A tryptophan in a loop near the N terminus marks a binding site that also includes helical surface and a C-terminal strand. The target is a restriction endonuclease type IV Mrr domain-containing protein from Thermoprotei, possibly a single domain of it, and the binder is a nanobody. All structures and binding outcomes described here are computed rather than measured.

Target sequence: MVWTWTARKIAKLIRENGVLGKIASLYVASGHAVTLNVKVGEHRVDIVASKDNVKYAIKTHLTSNPVTPKEVEEIANASSKFNAKPTLLIYGSAKIPEETLSKAKELGVKLKRVRKITLTPH

Starting nanobody: QVQLVESGGGSVQAGGSLRLSCAASGNNFKIIEMGWFRQGPGKEREGVASISSGDGSTYYTDSVKGRFTISQDNAKNTIYLQMNSLKPEDTAMYFCAGFFLVDFPGGDVEFLEYWGRGTQVTVSS

Computed backbone of the complex, before any changes:
Amino acid sequence: MVWTWTARKIAKLIRENGVLGKIASLYVASGHAVTLNVKVGEHRVDIVASKDNVKYAIKTHLTSNPVTPKEVEEIANASSKFNAKPTLLIYGSAKIPEETLSKAKELGVKLKRVRKITLTPH
Amino acid sequence: QVQLVESGGGSVQAGGSLRLSCAASGNNFKIIEMGWFRQGPGKEREGVASISSGDGSTYYTDSVKGRFTISQDNAKNTIYLQMNSLKPEDTAMYFCAGFFLVDFPGGDVEFLEYWGRGTQVTVSS
Repeated sequence: MVWTWTARKIAKLIRENGVLGKIASLYVASGHAVTLNVKVGEHRVDIVASKDNVKYAIKTHLTSNPVTPKEVEEIANASSKFNAKPTLLIYGSAKIPEETLSKAKELGVKLKRVRKITLTPH
Repeated sequence: QVQLVESGGGSVQAGGSLRLSCAASGNNFKIIEMGWFRQGPGKEREGVASISSGDGSTYYTDSVKGRFTISQDNAKNTIYLQMNSLKPEDTAMYFCAGFFLVDFPGGDVEFLEYWGRGTQVTVSS
């Protein structure tokens, strides 16, 4: 059964882009336009999401390694180059040490966690 | 889980009007898109109209354009189908369906499709 193009767009995004597509689909579901693997000068941003003339720059943490202050600094620096709000999204259960929390607060980086994203096929 | 409940079906003479409603209820969900599908006697189920919760964009199948209007009340998690200038060929079971983002305990998130049980619309000559 075929939905409108929105549901098809999300399914395609997930099918073609793996975990990055799953994460981007959360933003599409919230009404954002998304672009993956964006180069900003010498920086690379995993997802740029935009809605209502506000841009978000998202770096993803996909491993079980603890989240580092350097990752926070990297997305803060990249986002400043094009006036985007920085987010570091942790996919899974990686620990966030106190020093990383402190750096995120200092630099205004949003820390967001999603443990698992699933699409039930149709 | 999300439950969809349709109302407003019934019998009407050709040229008449009906208004269908579909309310979504449940916990920890976001509506991505909702719509109406129909299945006439001996026919395959077809999409009739849909509306995206985000930007309000709509879709209509060609046979209902200009006669049917889909709308939403996001505060009530409800969509409506205003059906005007009804024809006998509009006779069908009308189903509400939706595509949802659902948050589960433990931080899991799932994209899910739910369907209502349907409401009958019968248009007589």

Numbering runs sequentially along each chain, without an antibody scheme. In the starting model, binder CDR3 pairs its backbone with target R115 to T120, while CDR1 meets the target's N-terminal loop and helices. Each candidate carries substitutions in the binder and is compared with the reference, the best design so far.

Provided L101->P is present, the binder's hold on the target is predicted to loosen greatly. In the reference, this CDR3 leucine rests against target L26; with proline, the complex cannot be modelled reliably. Proline may both shorten the apolar contact and distort the loop.

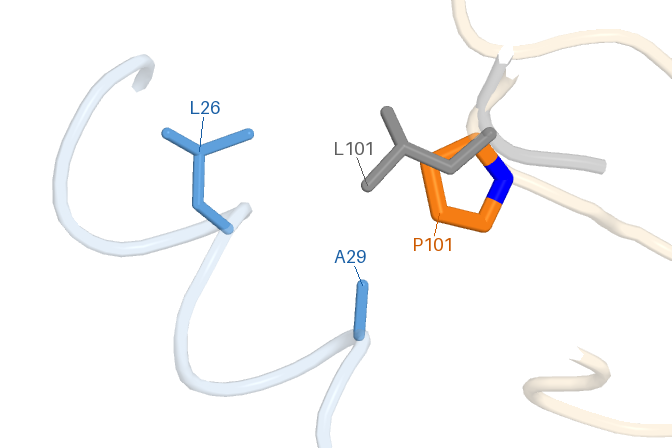
L101->P beside target L26 and A29, with the old side chain gray, the new one orange and target residues blue. Here and below, any dashes link polar atoms that lie close in one sampled model; the text goes by what most predictions agree on, which may be fewer bonds.

The V109->D mutant is expected to bind far less avidly than the reference. Binder V109 forms backbone hydrogen bonds with target K116 and T118, and the mutant has no dependable placement. Aspartate could make the same bonds, so the likelier cost is a charge near apolar target L26 and V114.

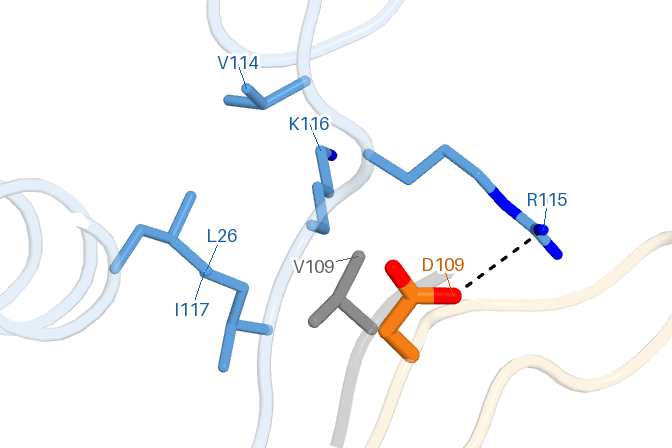
V109->D with target L26 and V114 to I117.

If A97->F/L101->F/D108->Y/F111->Y is introduced, the computed verdict for binding is severe impairment. Binder A97, L101 and D108 originally touch target W3, L26 and K116, respectively, and F111 fills a largely hydrophobic pocket of target I10, I14, S25, L26, I117 and L119. No credible complex emerges afterwards. Crowding or a buried hydroxyl could be responsible, but the effects cannot be separated.

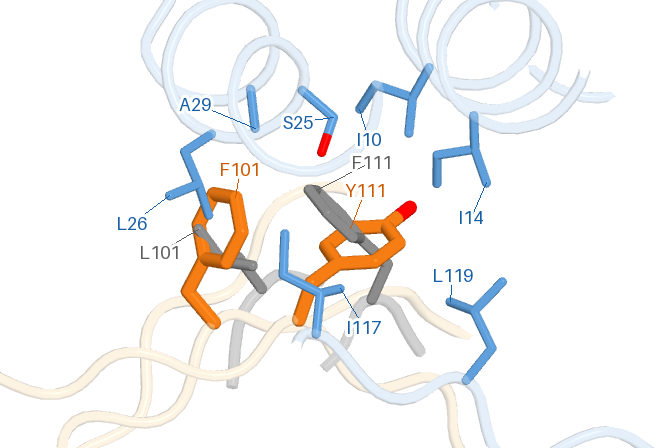
F111->Y and L101->F among target I10, I14, S25, L26, A29, I117 and L119.

It would seem that L112->F leaves predicted affinity about where it was. The side chain trades target T120 for H122, and binder E110 gains packing against T120. However, binder L101 leaves target L26, and binder E33 loses its bond to the target T4 backbone. These changes may cancel, and the substitution is not retained.

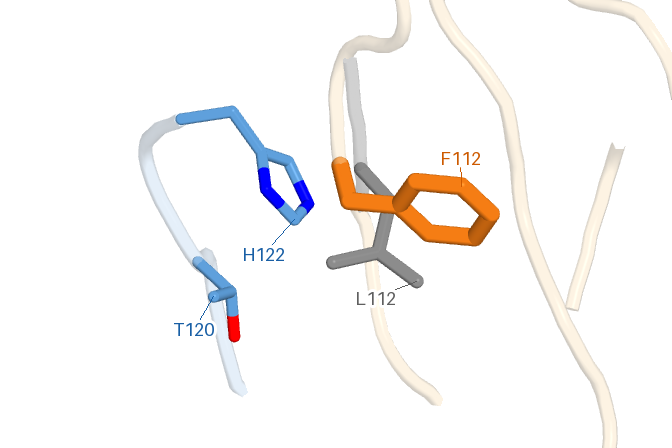
L112->F beside target T120 and H122.

Carrying G35->L/Y59->V/F99->L/V109->L, the binder forms a modelled interaction far weaker than that of the reference. Binder G35 and Y59 originally only graze the target's N-terminal loop, whereas F99 lies against target A7, I10 and L119, and V109 pairs with the strand. The candidate cannot be placed with confidence. Losing the aromatic ring or adding bulk at the glycine may contribute.

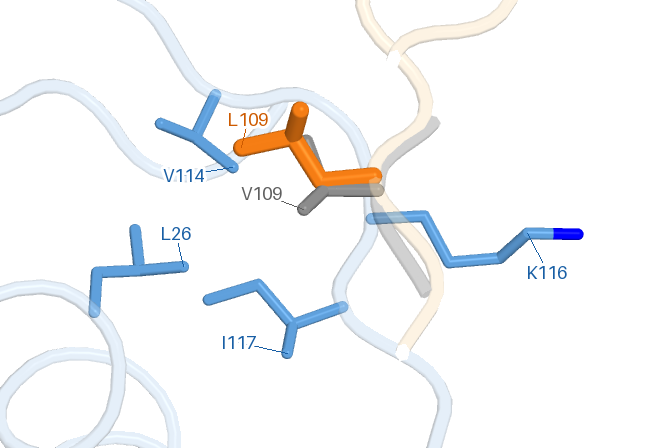
V109->L with target L26, V114, K116 and I117.

Provided E113->T is present, the binder's hold is predicted to tighten. Both glutamate and the shorter, neutral threonine sit against target H122 from the end of CDR3, so the contacts do not explain the gain. This candidate becomes the reference.

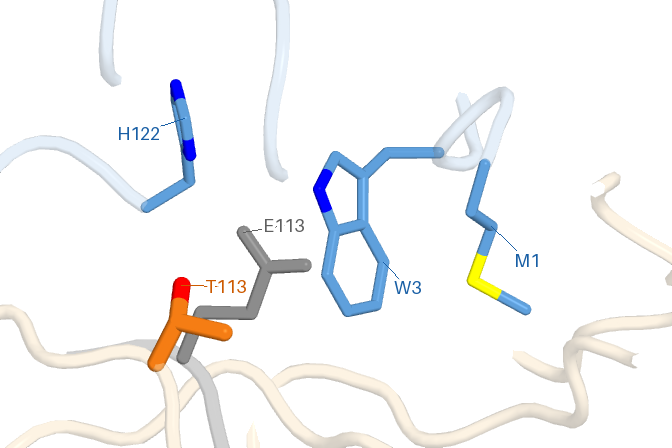
E113->T with target M1, W3 and H122.

The S52->R/Y59->F/L101->Y/G106->A mutant is expected to bind less avidly than the reference. Binder position 106 gives up its backbone hydrogen bond to target R115, position 59 leaves target V2, and R52 merely brushes target T6. Binder Y101 keeps target L26, which V109 now also reaches, but contacts elsewhere with target T4, I10 and I14 are lost. The cost may be spread across the interface.

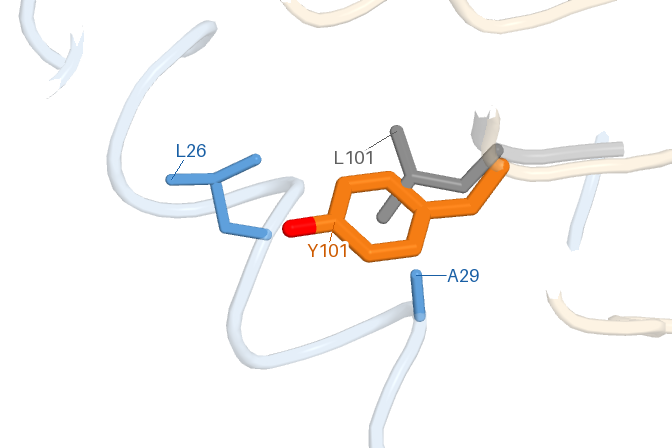
L101->Y beside target L26 and A29.

If Y59->Q is introduced, the computed verdict for binding is essentially no change. This CDR2 side chain moves from target V2 to T4, and binder K30 gains packing against target S30. The aromatic ring appears dispensable, but the reference keeps tyrosine.

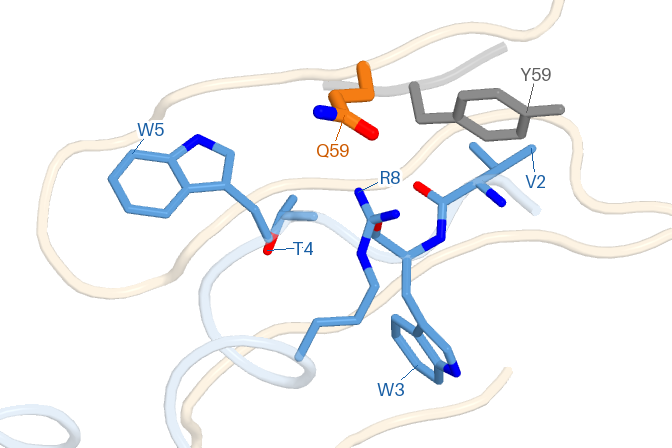
Y59->Q with target V2 to W5 and R8.

It would seem that E33->Y/I51->T/F99->N/L112->F leaves predicted affinity much lower. In the reference, binder E33 touches target W3 and hydrogen-bonds to T4 and the A7 backbone, while binder I51 is marginal. No reliable binding mode remains. Since L112->F alone is about neutral on the starting design, suspicion falls on the lost carboxylate and on a polar asparagine facing target A7, I10 and L119.

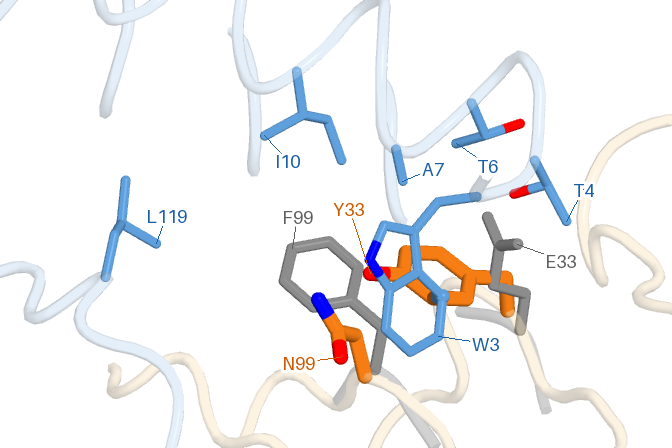
E33->Y and F99->N with target W3, T4, T6, A7, I10 and L119.

Carrying A97->F/F99->M/F111->H/L112->T, the binder forms a much weaker modelled interaction than the reference does. Binder F97 still meets target W3, but M99 loses target I10 and L119. Binder H111 keeps the backbone pairing and hydrogen-bonds to target S25, yet packs only against L119. Binder T112 adds bonds to target H122 and the T120 backbone. The new polar contacts apparently cannot repay the lost hydrophobic burial.

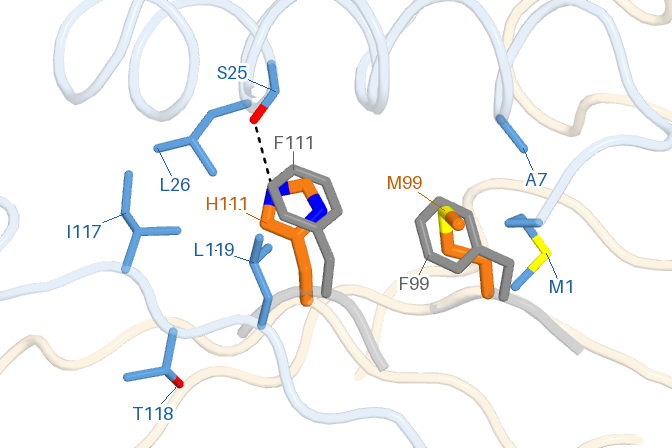
F111->H and F99->M with target A7, S25, L26 and I117 to L119.

Provided F111->L is present, the binder's hold is predicted to loosen sharply. Leucine preserves the backbone bonds to target T118 and T120 and the packing against I117 and L119, but no longer reaches I10, I14, S25 or L26. This single substitution suggests that strand pairing is insufficient without a side chain that spans the pocket to the helices.

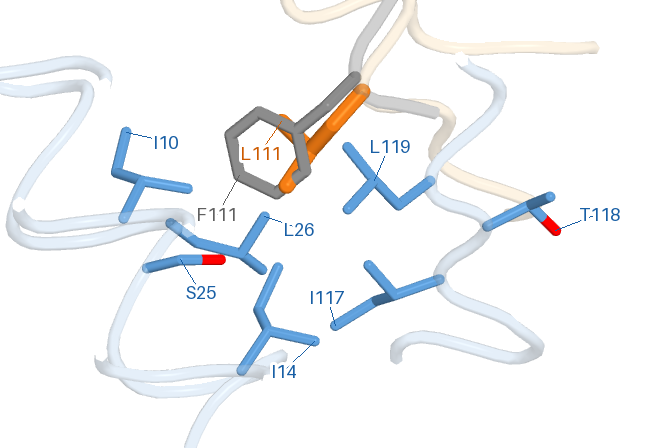
F111->L among target I10, I14, S25, L26 and I117 to L119.

The E33->I/Y59->Q/V109->I/F111->M mutant is expected to bind less avidly than the reference. Binder I109 extends its packing from target V114 to L26 and I117. Against that, binder I33 keeps target W3 but none of the glutamate's hydrogen bonds, and Q59 only skims target V2. Binder M111 stays paired with the strand but packs solely against target I10, which binder I32 and F99 release. The losses plausibly outweigh the added packing.

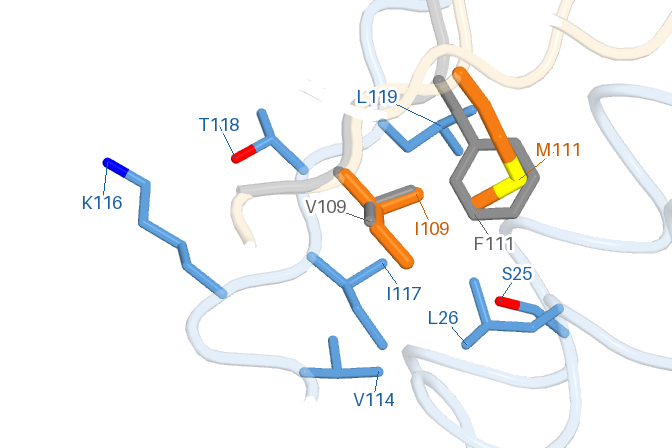
F111->M and V109->I with target S25, L26, V114 and K116 to L119.

If G54->N/G107->D/D108->N/V109->Y is introduced, the computed verdict for binding is improvement. Binder N54 hydrogen-bonds to the target A29 backbone and touches G31, where glycine has no stable contact. Binder D107 adds packing along target R113 to R115, and Y109 reaches target L26 as well as V114, both with backbone pairing intact. Binder N108 stays against target K116 but forfeits a salt bridge to R115. Wider coverage probably helps, although no substitution can be credited alone. All four enter the reference.

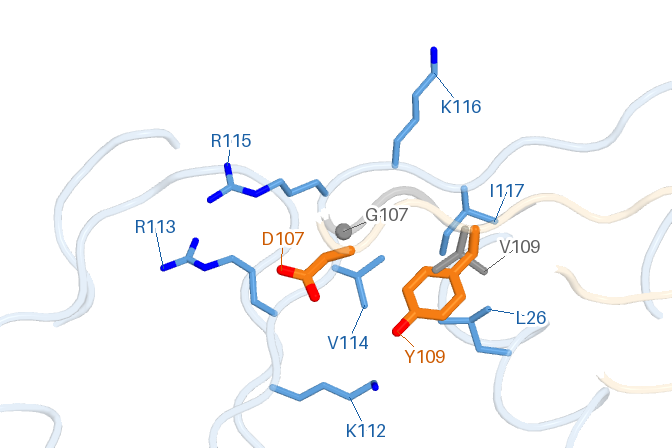
V109->Y and G107->D with target L26 and K112 to I117.

It would seem that I32->V leaves predicted affinity roughly unchanged. The smaller CDR1 side chain keeps target A29 and loses T6 and I10, while binder S50 gains target W3. The extra reach of isoleucine appears to matter little, and the reference stands.

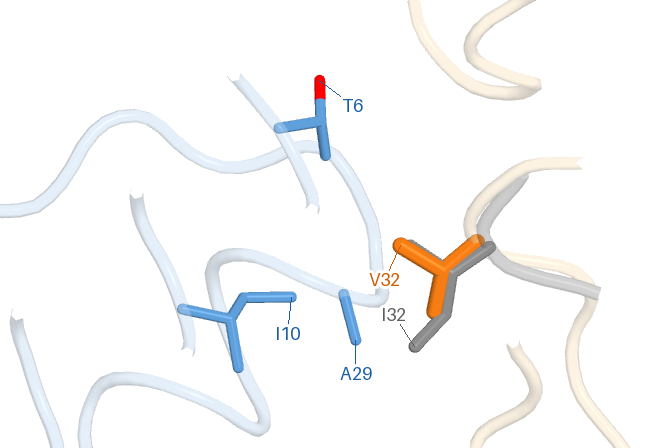
I32->V beside target T6, I10 and A29.

Carrying I32->V/S52->N/G106->L/L112->K, the binder forms a modelled interaction stronger than that of the reference. Binder N52 hydrogen-bonds to target T6, which serine scarcely reaches. Binder E33 also bonds to the side chain and backbone of T6, releasing the T4 backbone. Binder V32 keeps target T6 and A29 but not I10, L106 remains peripheral, and K112 still lies against target T120. Binder E110 and F111 lose packing against target T118 and I14, respectively. The polar network around target T6 is a plausible, though not isolated, source of the gain. All four substitutions are carried forward.

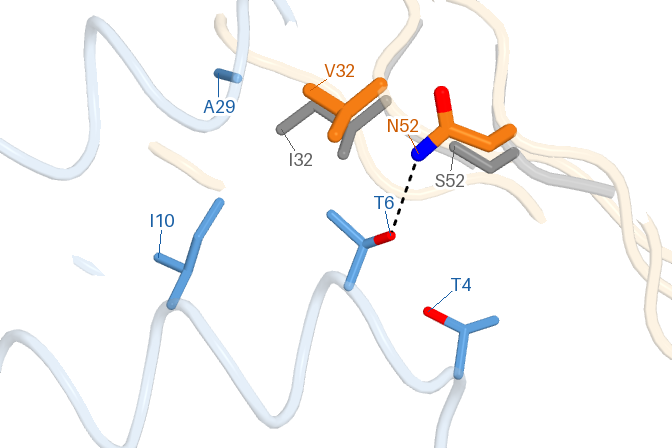
I32->V and S52->N with target T4, T6, I10 and A29.

Provided V32->L/Y59->F/K112->H/T113->I is present, the binder's hold is predicted to loosen. Binder L32 loses target T6, and I113 shifts from target H122 to P121. Binder F59 gains target V2 and H112 keeps target T120, but K30 and N54 lose packing around target S30 and G31. CDR1 and CDR2 may therefore sit less snugly against the helix end. These substitutions are dropped.

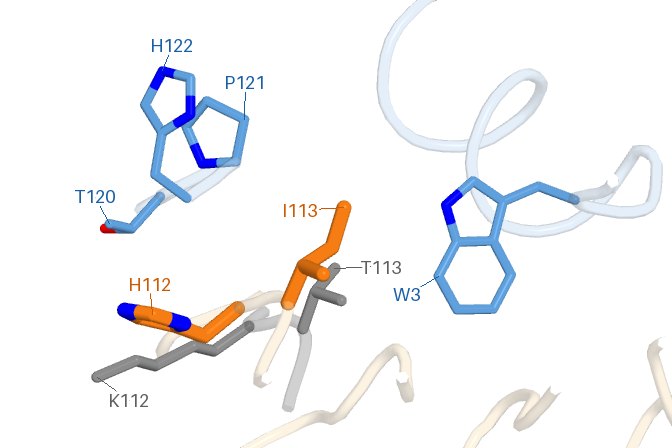
T113->I and K112->H with target W3, T120, P121 and H122.

The best design overall carries I32->V/S52->N/G54->N/G106->L/G107->D/D108->N/V109->Y/L112->K/E113->T. It is predicted to bind far better than the starting nanobody, and its interface is modelled with confidence.

Final nanobody: QVQLVESGGGSVQAGGSLRLSCAASGNNFKIVEMGWFRQGPGKEREGVASINSNDGSTYYTDSVKGRFTISQDNAKNTIYLQMNSLKPEDTAMYFCAGFFLVDFPLDNYEFKTYWGRGTQVTVSS

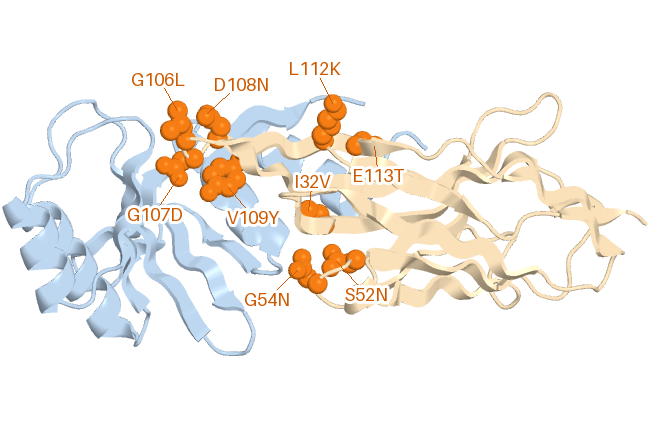
The final complex, with the target pale blue, the binder pale orange and side chains that differ from the start as orange spheres.

For this target, the predictions favor a CDR3 whose backbone at positions 107, 109 and 111 pairs with target R115, K116, T118 and T120. The clearest side-chain preference is phenylalanine at binder 111, bridging the strand and helices. Binder F99 and L101 extend that apolar surface, and a large side chain such as tyrosine at 109 covers target L26 and V114. Framework F37 of the binder rests against target W3.

Around this core, the predictions favor polar binder residues: E33 and N52 bonding to the target's T4 and T6 region, N54 at the target A29 backbone, D107 beside target R113 and R115, and T113 at target H122. Of these, only T113 is tested alone. Binder positions 32, 59 and 112 tolerate some variation. The substitutions to avoid are proline at 101, aspartate at 109 and leucine at 111. Combined substitutions also caution against other replacements of F111, against changing E33 or F99, and against trading hydrophobic packing in the pocket for hydrogen bonds.